Scientist: What surface does the binder cover on this target, a MarR family 2-MHQ and catechol resistance regulon repressor from Microbacteriaceae?

The target sequence is MLRFIHAVAQEGAAELREFGLTPAQYQLLVQVGRRPGVAQWQLVEAFGVTKGNVSQLVKRLEQAGLVERARVKASDELSLTDSGRALLERVMPAHDEFMDRQFAALDRGELDTLMRLIMRLARP

The starting 74-residue minibinder is DFERLQKRFIVGLIYFSAAAKTSPDPEAVREVREIIEEVFALFERVKGNPSEEDLRRIEELADTLEPRKVRVIL

Modelled complex:
Amino acid sequence: MLRFIHAVAQEGAAELREFGLTPAQYQLLVQVGRRPGVAQWQLVEAFGVTKGNVSQLVKRLEQAGLVERARVKASDELSLTDSGRALLERVMPAHDEFMDRQFAALDRGELDTLMRLIMRLARP
Amino acid sequence: DFERLQKRFIVGLIYFSAAAKTSPDPEAVREVREIIEEVFALFERVKGNPSEEDLRRIEELADTLEPRKVRVIL
């Protein structure tokens, strides 16, 4: 069990890094992809972080050519570029395959048991 | 599907556990843990026999959870 938990934690983060993404950047891409034209203030609300935090994440993704903005009234609206869409279309299935590999040896009942054990270990 | 949601939840627990240990924001950790508890309670209630409504509820709560985890690591 300890080797499994350690492998998931290490390999999951490494997978995003191979695509050039931090976890925060990945989540921003996902949210923009789900909501084309989303305003930055809506992202601030969803993430529960500062306006400055969102602004920095957006700036980094814009500089990477993954997100673009359009000014609508007093607000910037965000959408994925073709490159951003293409990247997300590669990352999401790769992550699903990674997860499937980690659980390939477990049946449904064993999956339920694993969930309960990890919840107990994650509680104070 | 149900197994996919469950796998995502388990992976997310592992990431959260690691991130919470070094987080500078204990209020964010507490908020995210509360949502995790709600998701877990839903999984336990359905016990592998979920309705379409159950799946929708789990997905909705998980979708609220994922962006909030960013605050734990920022």

Colleague: A mostly helical one. The binder's first two helices cover a hydrophobic patch around target F103, L111, M115 and M119, rimmed with charges, and its first helix also reaches the target's N-terminal helix. Its third helix lies by target Q27 and F47. All structures and binding effects here come from computation, not measurement.

Scientist: The first round changes the binder from E to Y at position 3 and F to W at 40. What happens?

Colleague: Predicted binding is weaker. Y3 still touches target R108 but loses glutamate's salt bridge. The larger W40 keeps target M115 and M119, trading R116 for R123. Either change could be responsible.

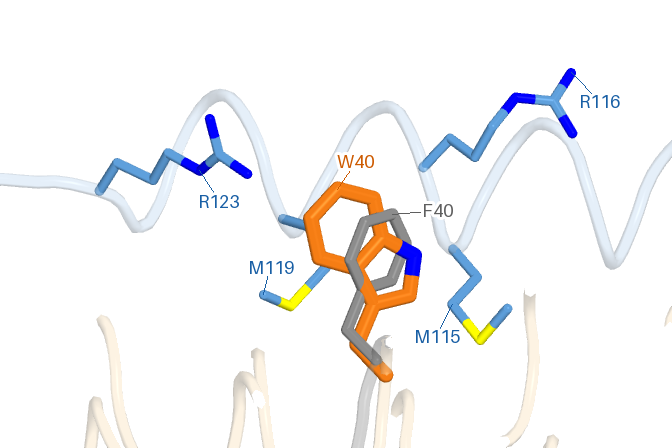
F to W at position 40 beside target M115, R116, M119 and R123, with the old side chain gray, the new one orange and the target blue. Dashes in these pictures mark polar contacts in a single prediction; the discussion ignores those that don't recur across predictions.

Scientist: What about I to L at position 36 with R to N at 71?

Colleague: That pair is predicted to weaken binding. N71 keeps target V49 and adds a hydrogen bond to the G48 backbone, but L36 only grazes target M119, which isoleucine rested against. That loss may outweigh the gain.

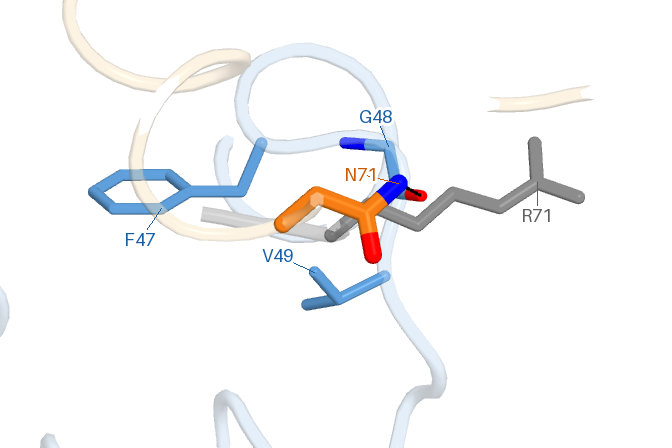
R to N at position 71, near target F47, G48 and V49.

Scientist: And K to M at position 7, E to L at 37, F to L at 40 and F to R at 43?

Colleague: Predicted binding is much weaker, with no reliable placement of the binder. The changes remove salt bridges to target D100 and R123, plus the aromatic rings against M115, but their effects can't be separated.

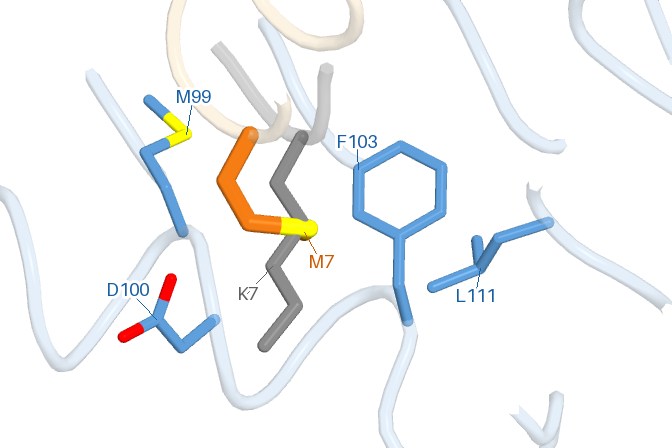
K to M at position 7, with target M99, D100, F103 and L111.

Scientist: Suppose K to M at position 7 comes with F to Y at 43.

Colleague: This is predicted to be very harmful. M7 keeps target F103 and L111 and adds M99, but cannot pair with D100. Y43 gains contacts, including a hydrogen bond to target D112. I suspect the lost charge at 7, though it isn't tested alone.

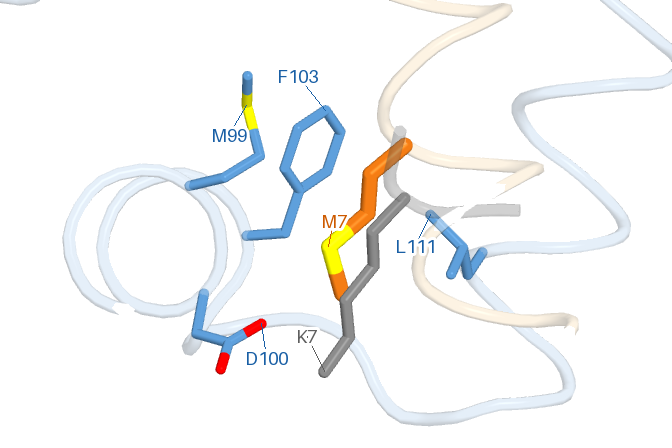
K to M at position 7, beside target M99, D100, F103 and L111.

Scientist: How do E to L at position 3 and F to E at 43 fare?

Colleague: They are predicted to weaken binding greatly. L3 touches target R108 without a salt bridge. E43 gives up phenylalanine's contact with target M115 and puts a negative charge near D112, which probably repels it.

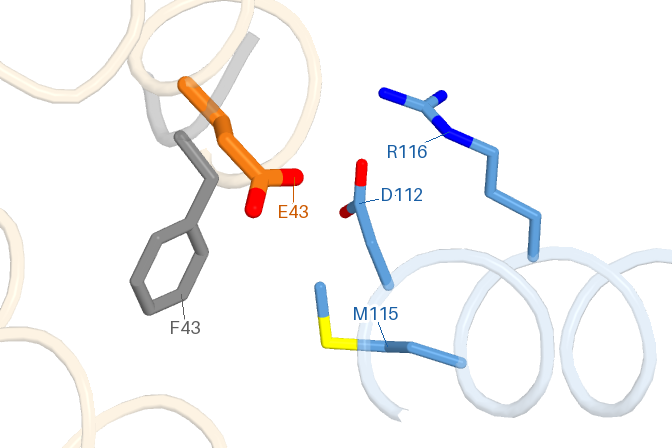
F to E at position 43 near target D112, M115 and R116, with the old binder laid onto the new pose.

Scientist: Next is I to L at position 10 and E to N at 37.

Colleague: Predicted binding is far weaker. L10 retains target F103 and M115 but loses L111, so branching may matter in this hydrophobic patch. Neutral N37 loses the salt bridge to target R123 and finds no lasting replacement.

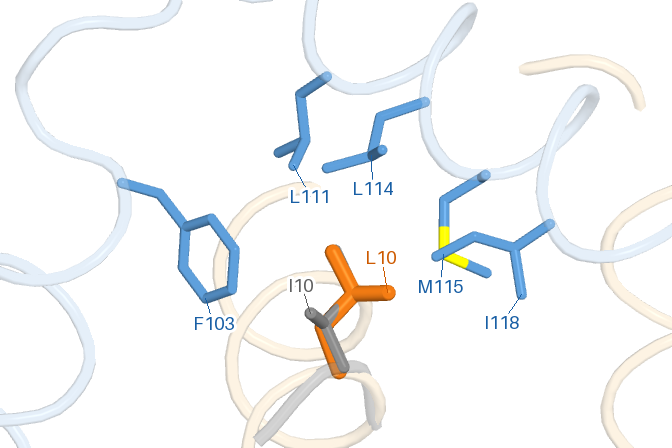
I to L at position 10, among target F103, L111, L114, M115 and I118.

Scientist: What follows from Q to G at position 6 and L to Y at 13?

Colleague: Much weaker predicted binding, and an uncertain pose. Glycine removes a side chain that touched target L111 and M115 and hydrogen-bonded to D112, and it may loosen the helix. Tyrosine may be too bulky where leucine met target I118 and M119.

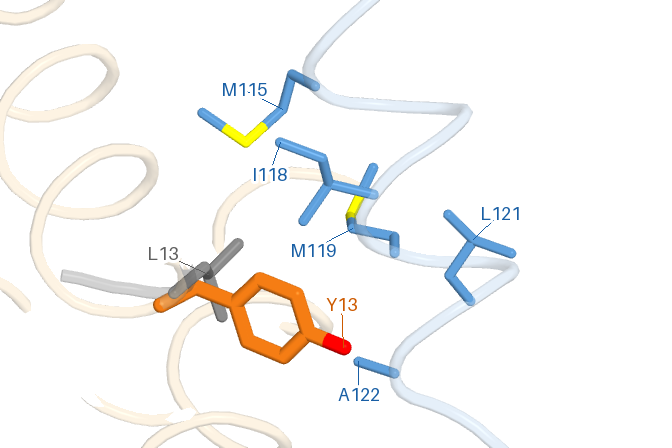
L to Y at position 13, with target M115, I118, M119, L121 and A122.

Scientist: Take I to D at position 14, E to L at 66, P to A at 67 and R to N at 71.

Colleague: The set is predicted to be very harmful, leaving no trustworthy arrangement. I14 sat among target I5, V8, A9 and I118, where burying a charge should be costly. P67 met target Q31, A46 and F47, and R71 met V49, so other losses are possible. E66 hardly reached the target.

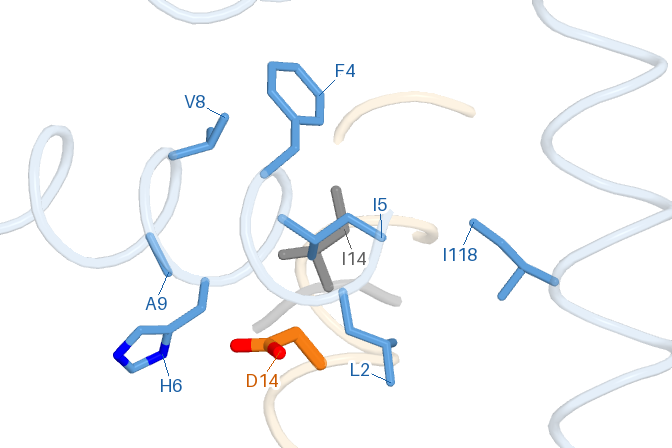
I to D at position 14, near target I5, V8, A9 and I118.

Scientist: And K to R at position 7 with I to L at 73?

Colleague: Predicted binding is stronger, making this the current lead. R7 stays positive and keeps target F103 and L111, while hydrogen-bonding to the D100 backbone in place of the salt bridge. L73 settles against target P23 and A24, which isoleucine only brushed. Either could help.

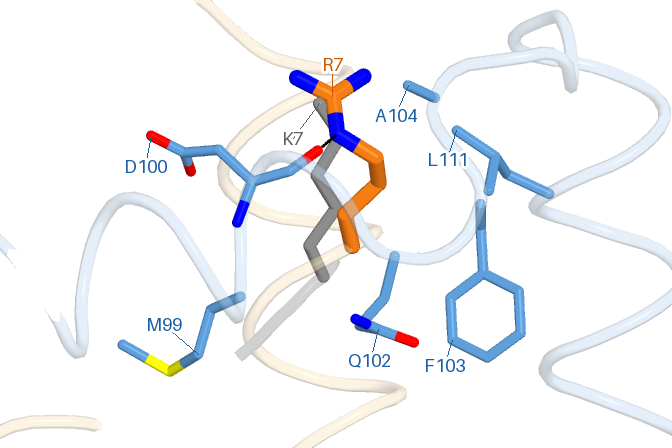
K to R at position 7, beside target D100, F103 and L111.

Scientist: From there, what about Q to M at position 6, A to D at 18, F to H at 40 and D to E at 63?

Colleague: Together they are predicted to strengthen binding, and all carry forward. M6 trades glutamine's hydrogen bonds for a flexible, nonpolar fit along target R108, L111, D112 and M115. D18 hydrogen-bonds to target H6, beyond alanine's reach. E63 keeps the salt bridge to target R34, while H40 loses R116. Binder K47 also pairs with target D112. No single change can take the credit.

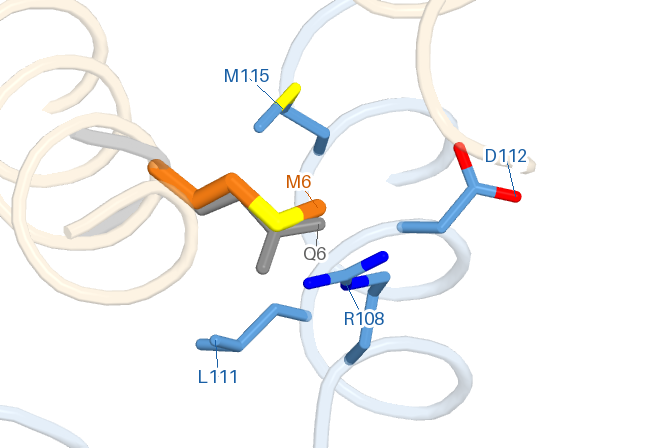
Q to M at position 6, with target R108, L111, D112 and M115.

Scientist: Now M to I at position 6, V to G at 11, G to Y at 48 and R to S at 68?

Colleague: Predicted binding is far weaker than for the current lead, and the binder can't be placed with confidence. Glycine removes the side chain against target M99, Q102 and F103. Isoleucine is shorter than methionine, and serine probably can't reach the target E45 backbone as arginine did. Binder G48 only skimmed target R108, and tyrosine's effect there is unclear.

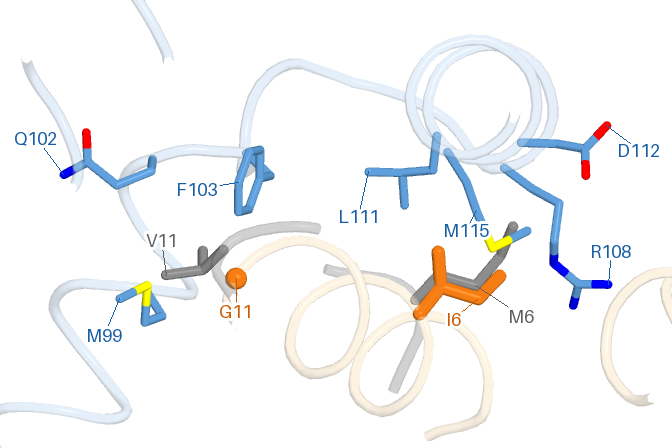
M to I at position 6 and V to G at 11, near target M99, F103, L111 and M115.

Scientist: How about M to K at position 6 and F to Y at 9?

Colleague: They are predicted to weaken binding sharply. K6 forms a salt bridge with target D112 and keeps L111, but loses R108 and M115. Y9 touches target M115 as before. The new charge pair may be poor compensation for methionine's broader fit.

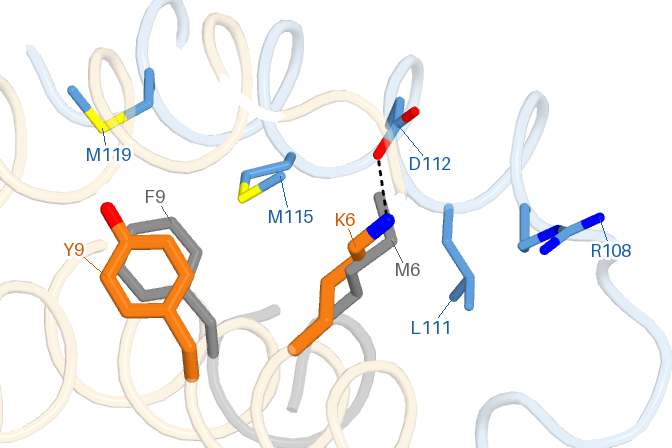
M to K at position 6 and F to Y at 9, with target R108, L111, D112, M115 and M119.

Scientist: Consider R to Y at position 8, D to K at 18, E to Y at 63 and P to N at 67.

Colleague: That is predicted to be very harmful. Y8 hydrogen-bonds to target D96 but loses arginine's salt bridges to D96 and D100. K18 lets go of target H6 and A9, and Y63 cannot pair with R34's charge. N67 adds hydrogen bonds to target Q27 and Q31, apparently too little to compensate.

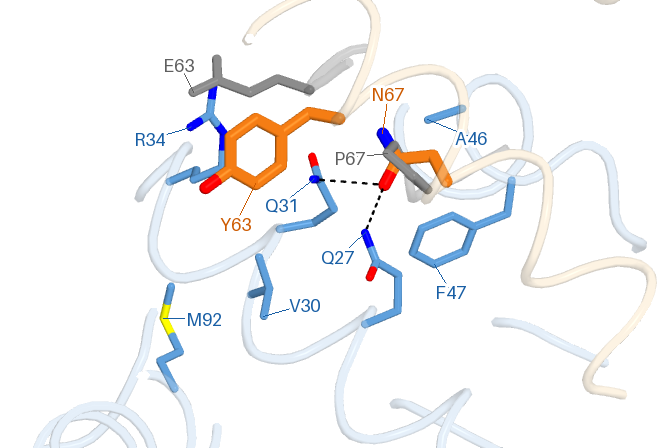
P to N at position 67 and E to Y at 63, near target Q27, V30, Q31, R34 and F47.

Scientist: What do Y to H at position 15 and R to I at 68 do?

Colleague: Predicted binding is weaker. The smaller H15 keeps target A9 but loses G12 and H95. I68 loses the hydrogen bond to the target E45 backbone and scarcely reaches A46. Both sites may need the longer reach.

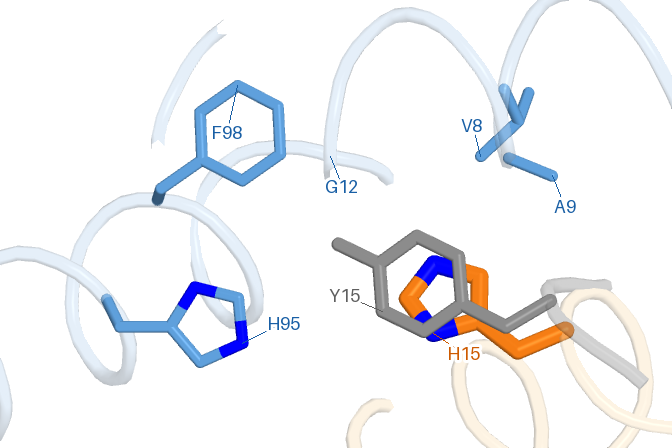
Y to H at position 15, with target A9, G12 and H95.

Scientist: And E to D at position 3, E to F at 44, E to S at 63 and E to Q at 66?

Colleague: These are predicted to weaken binding severely, with no dependable pose. Shorter aspartate may fall short of target R108 and L111, and serine forfeits the salt bridge to R34. E44 sat near the like charge of target D112 and E66 made little contact, so their old contacts don't explain the drop.

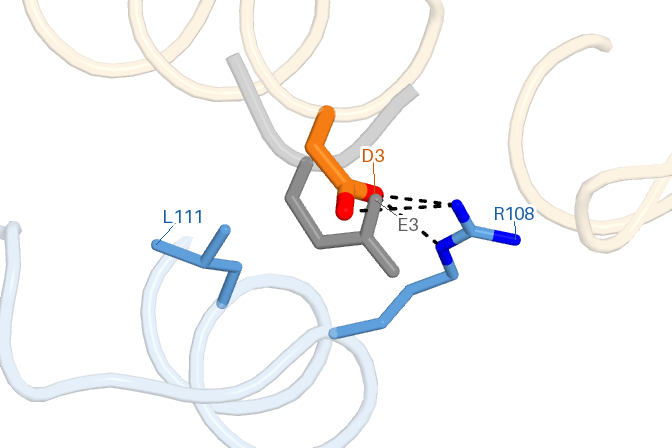
E to D at position 3, beside target R108 and L111.

Scientist: What about L to I at position 13 and I in place of L at 73?

Colleague: The pair is predicted to be harmless, with no real gain, so the current lead stays. I13 keeps target I118 and M119 but loses M115, and I73 touches target A24 instead of P23. Both sites seem to tolerate either isomer.

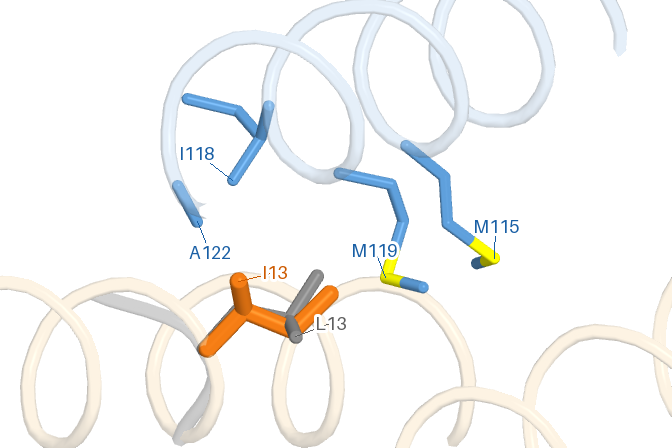
L to I at position 13, with target M115, I118, M119 and A122.

Scientist: Then S to I at position 17 and H to F at 40?

Colleague: This round is predicted to be helpful, and both changes stay. Serine barely reached the target, whereas I17 nestles against its I5, L121 and A122, plausibly extending the hydrophobic interface. F40 regains target R116 alongside M115 and M119. Binder E63 loses its salt bridge to target R34, so that pairing seems dispensable.

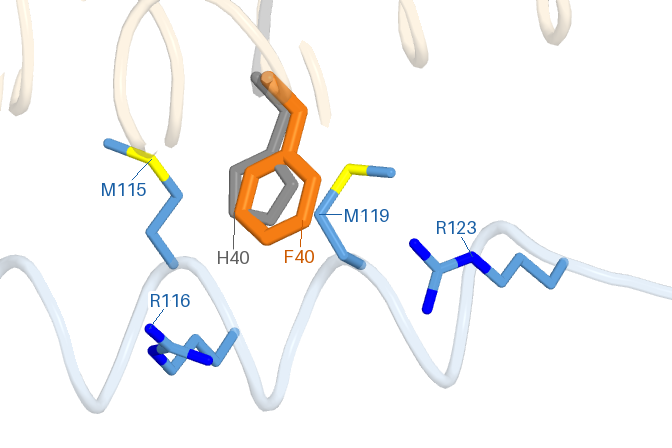
H to F at position 40, beside target M115, R116, M119 and R123.

Scientist: Which design is best overall?

Colleague: That one, with a confidently modelled interface and much stronger predicted binding than the start. It carries M6, R7, I17, D18, E63 and L73, with the original F40 restored.

Its sequence is DFERLMRRFIVGLIYFIDAAKTSPDPEAVREVREIIEEVFALFERVKGNPSEEDLRRIEELAETLEPRKVRVLL

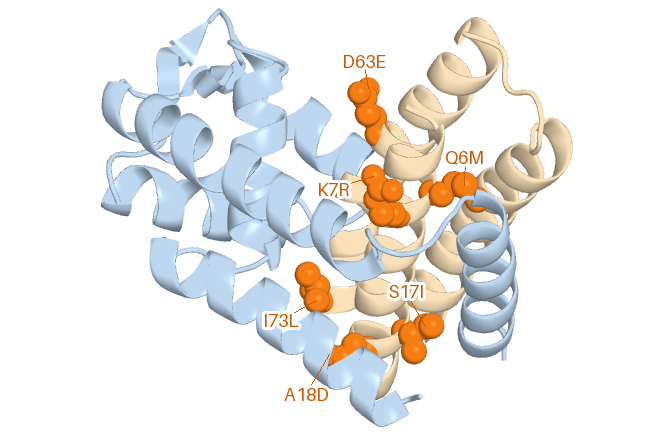
The final complex, with the target pale blue, the binder pale orange and side chains that differ from the start as orange spheres.

Scientist: So what does this target want from a binder?

Colleague: Since the changes came in groups, preferences at single positions are inferences. The predictions favor a continuous hydrophobic face: binder M6, F9, I10, V11, L13, F40 and F43 over the target patch from M99 to M119, extended by I14 and I17 toward target I5.

Around it, they favor matched polar partners: binder E3 for target R108, R7 and R8 for the acidic D96 and D100 region, E37 for R123, and D18 for H6. Binder Y15 reaches target H95. On the binder's third helix, P67 and V70 cover target F47, R68 reaches the E45 backbone, and leucine or isoleucine suits 73.

They argue against glycine or charge in the hydrophobic face, an acid at binder position 43 near target D112, and giving up the charges at binder positions 3, 7, 8 and 37. An added hydrogen bond or salt bridge is no guarantee of stronger predicted binding when hydrophobic contact is lost along the way.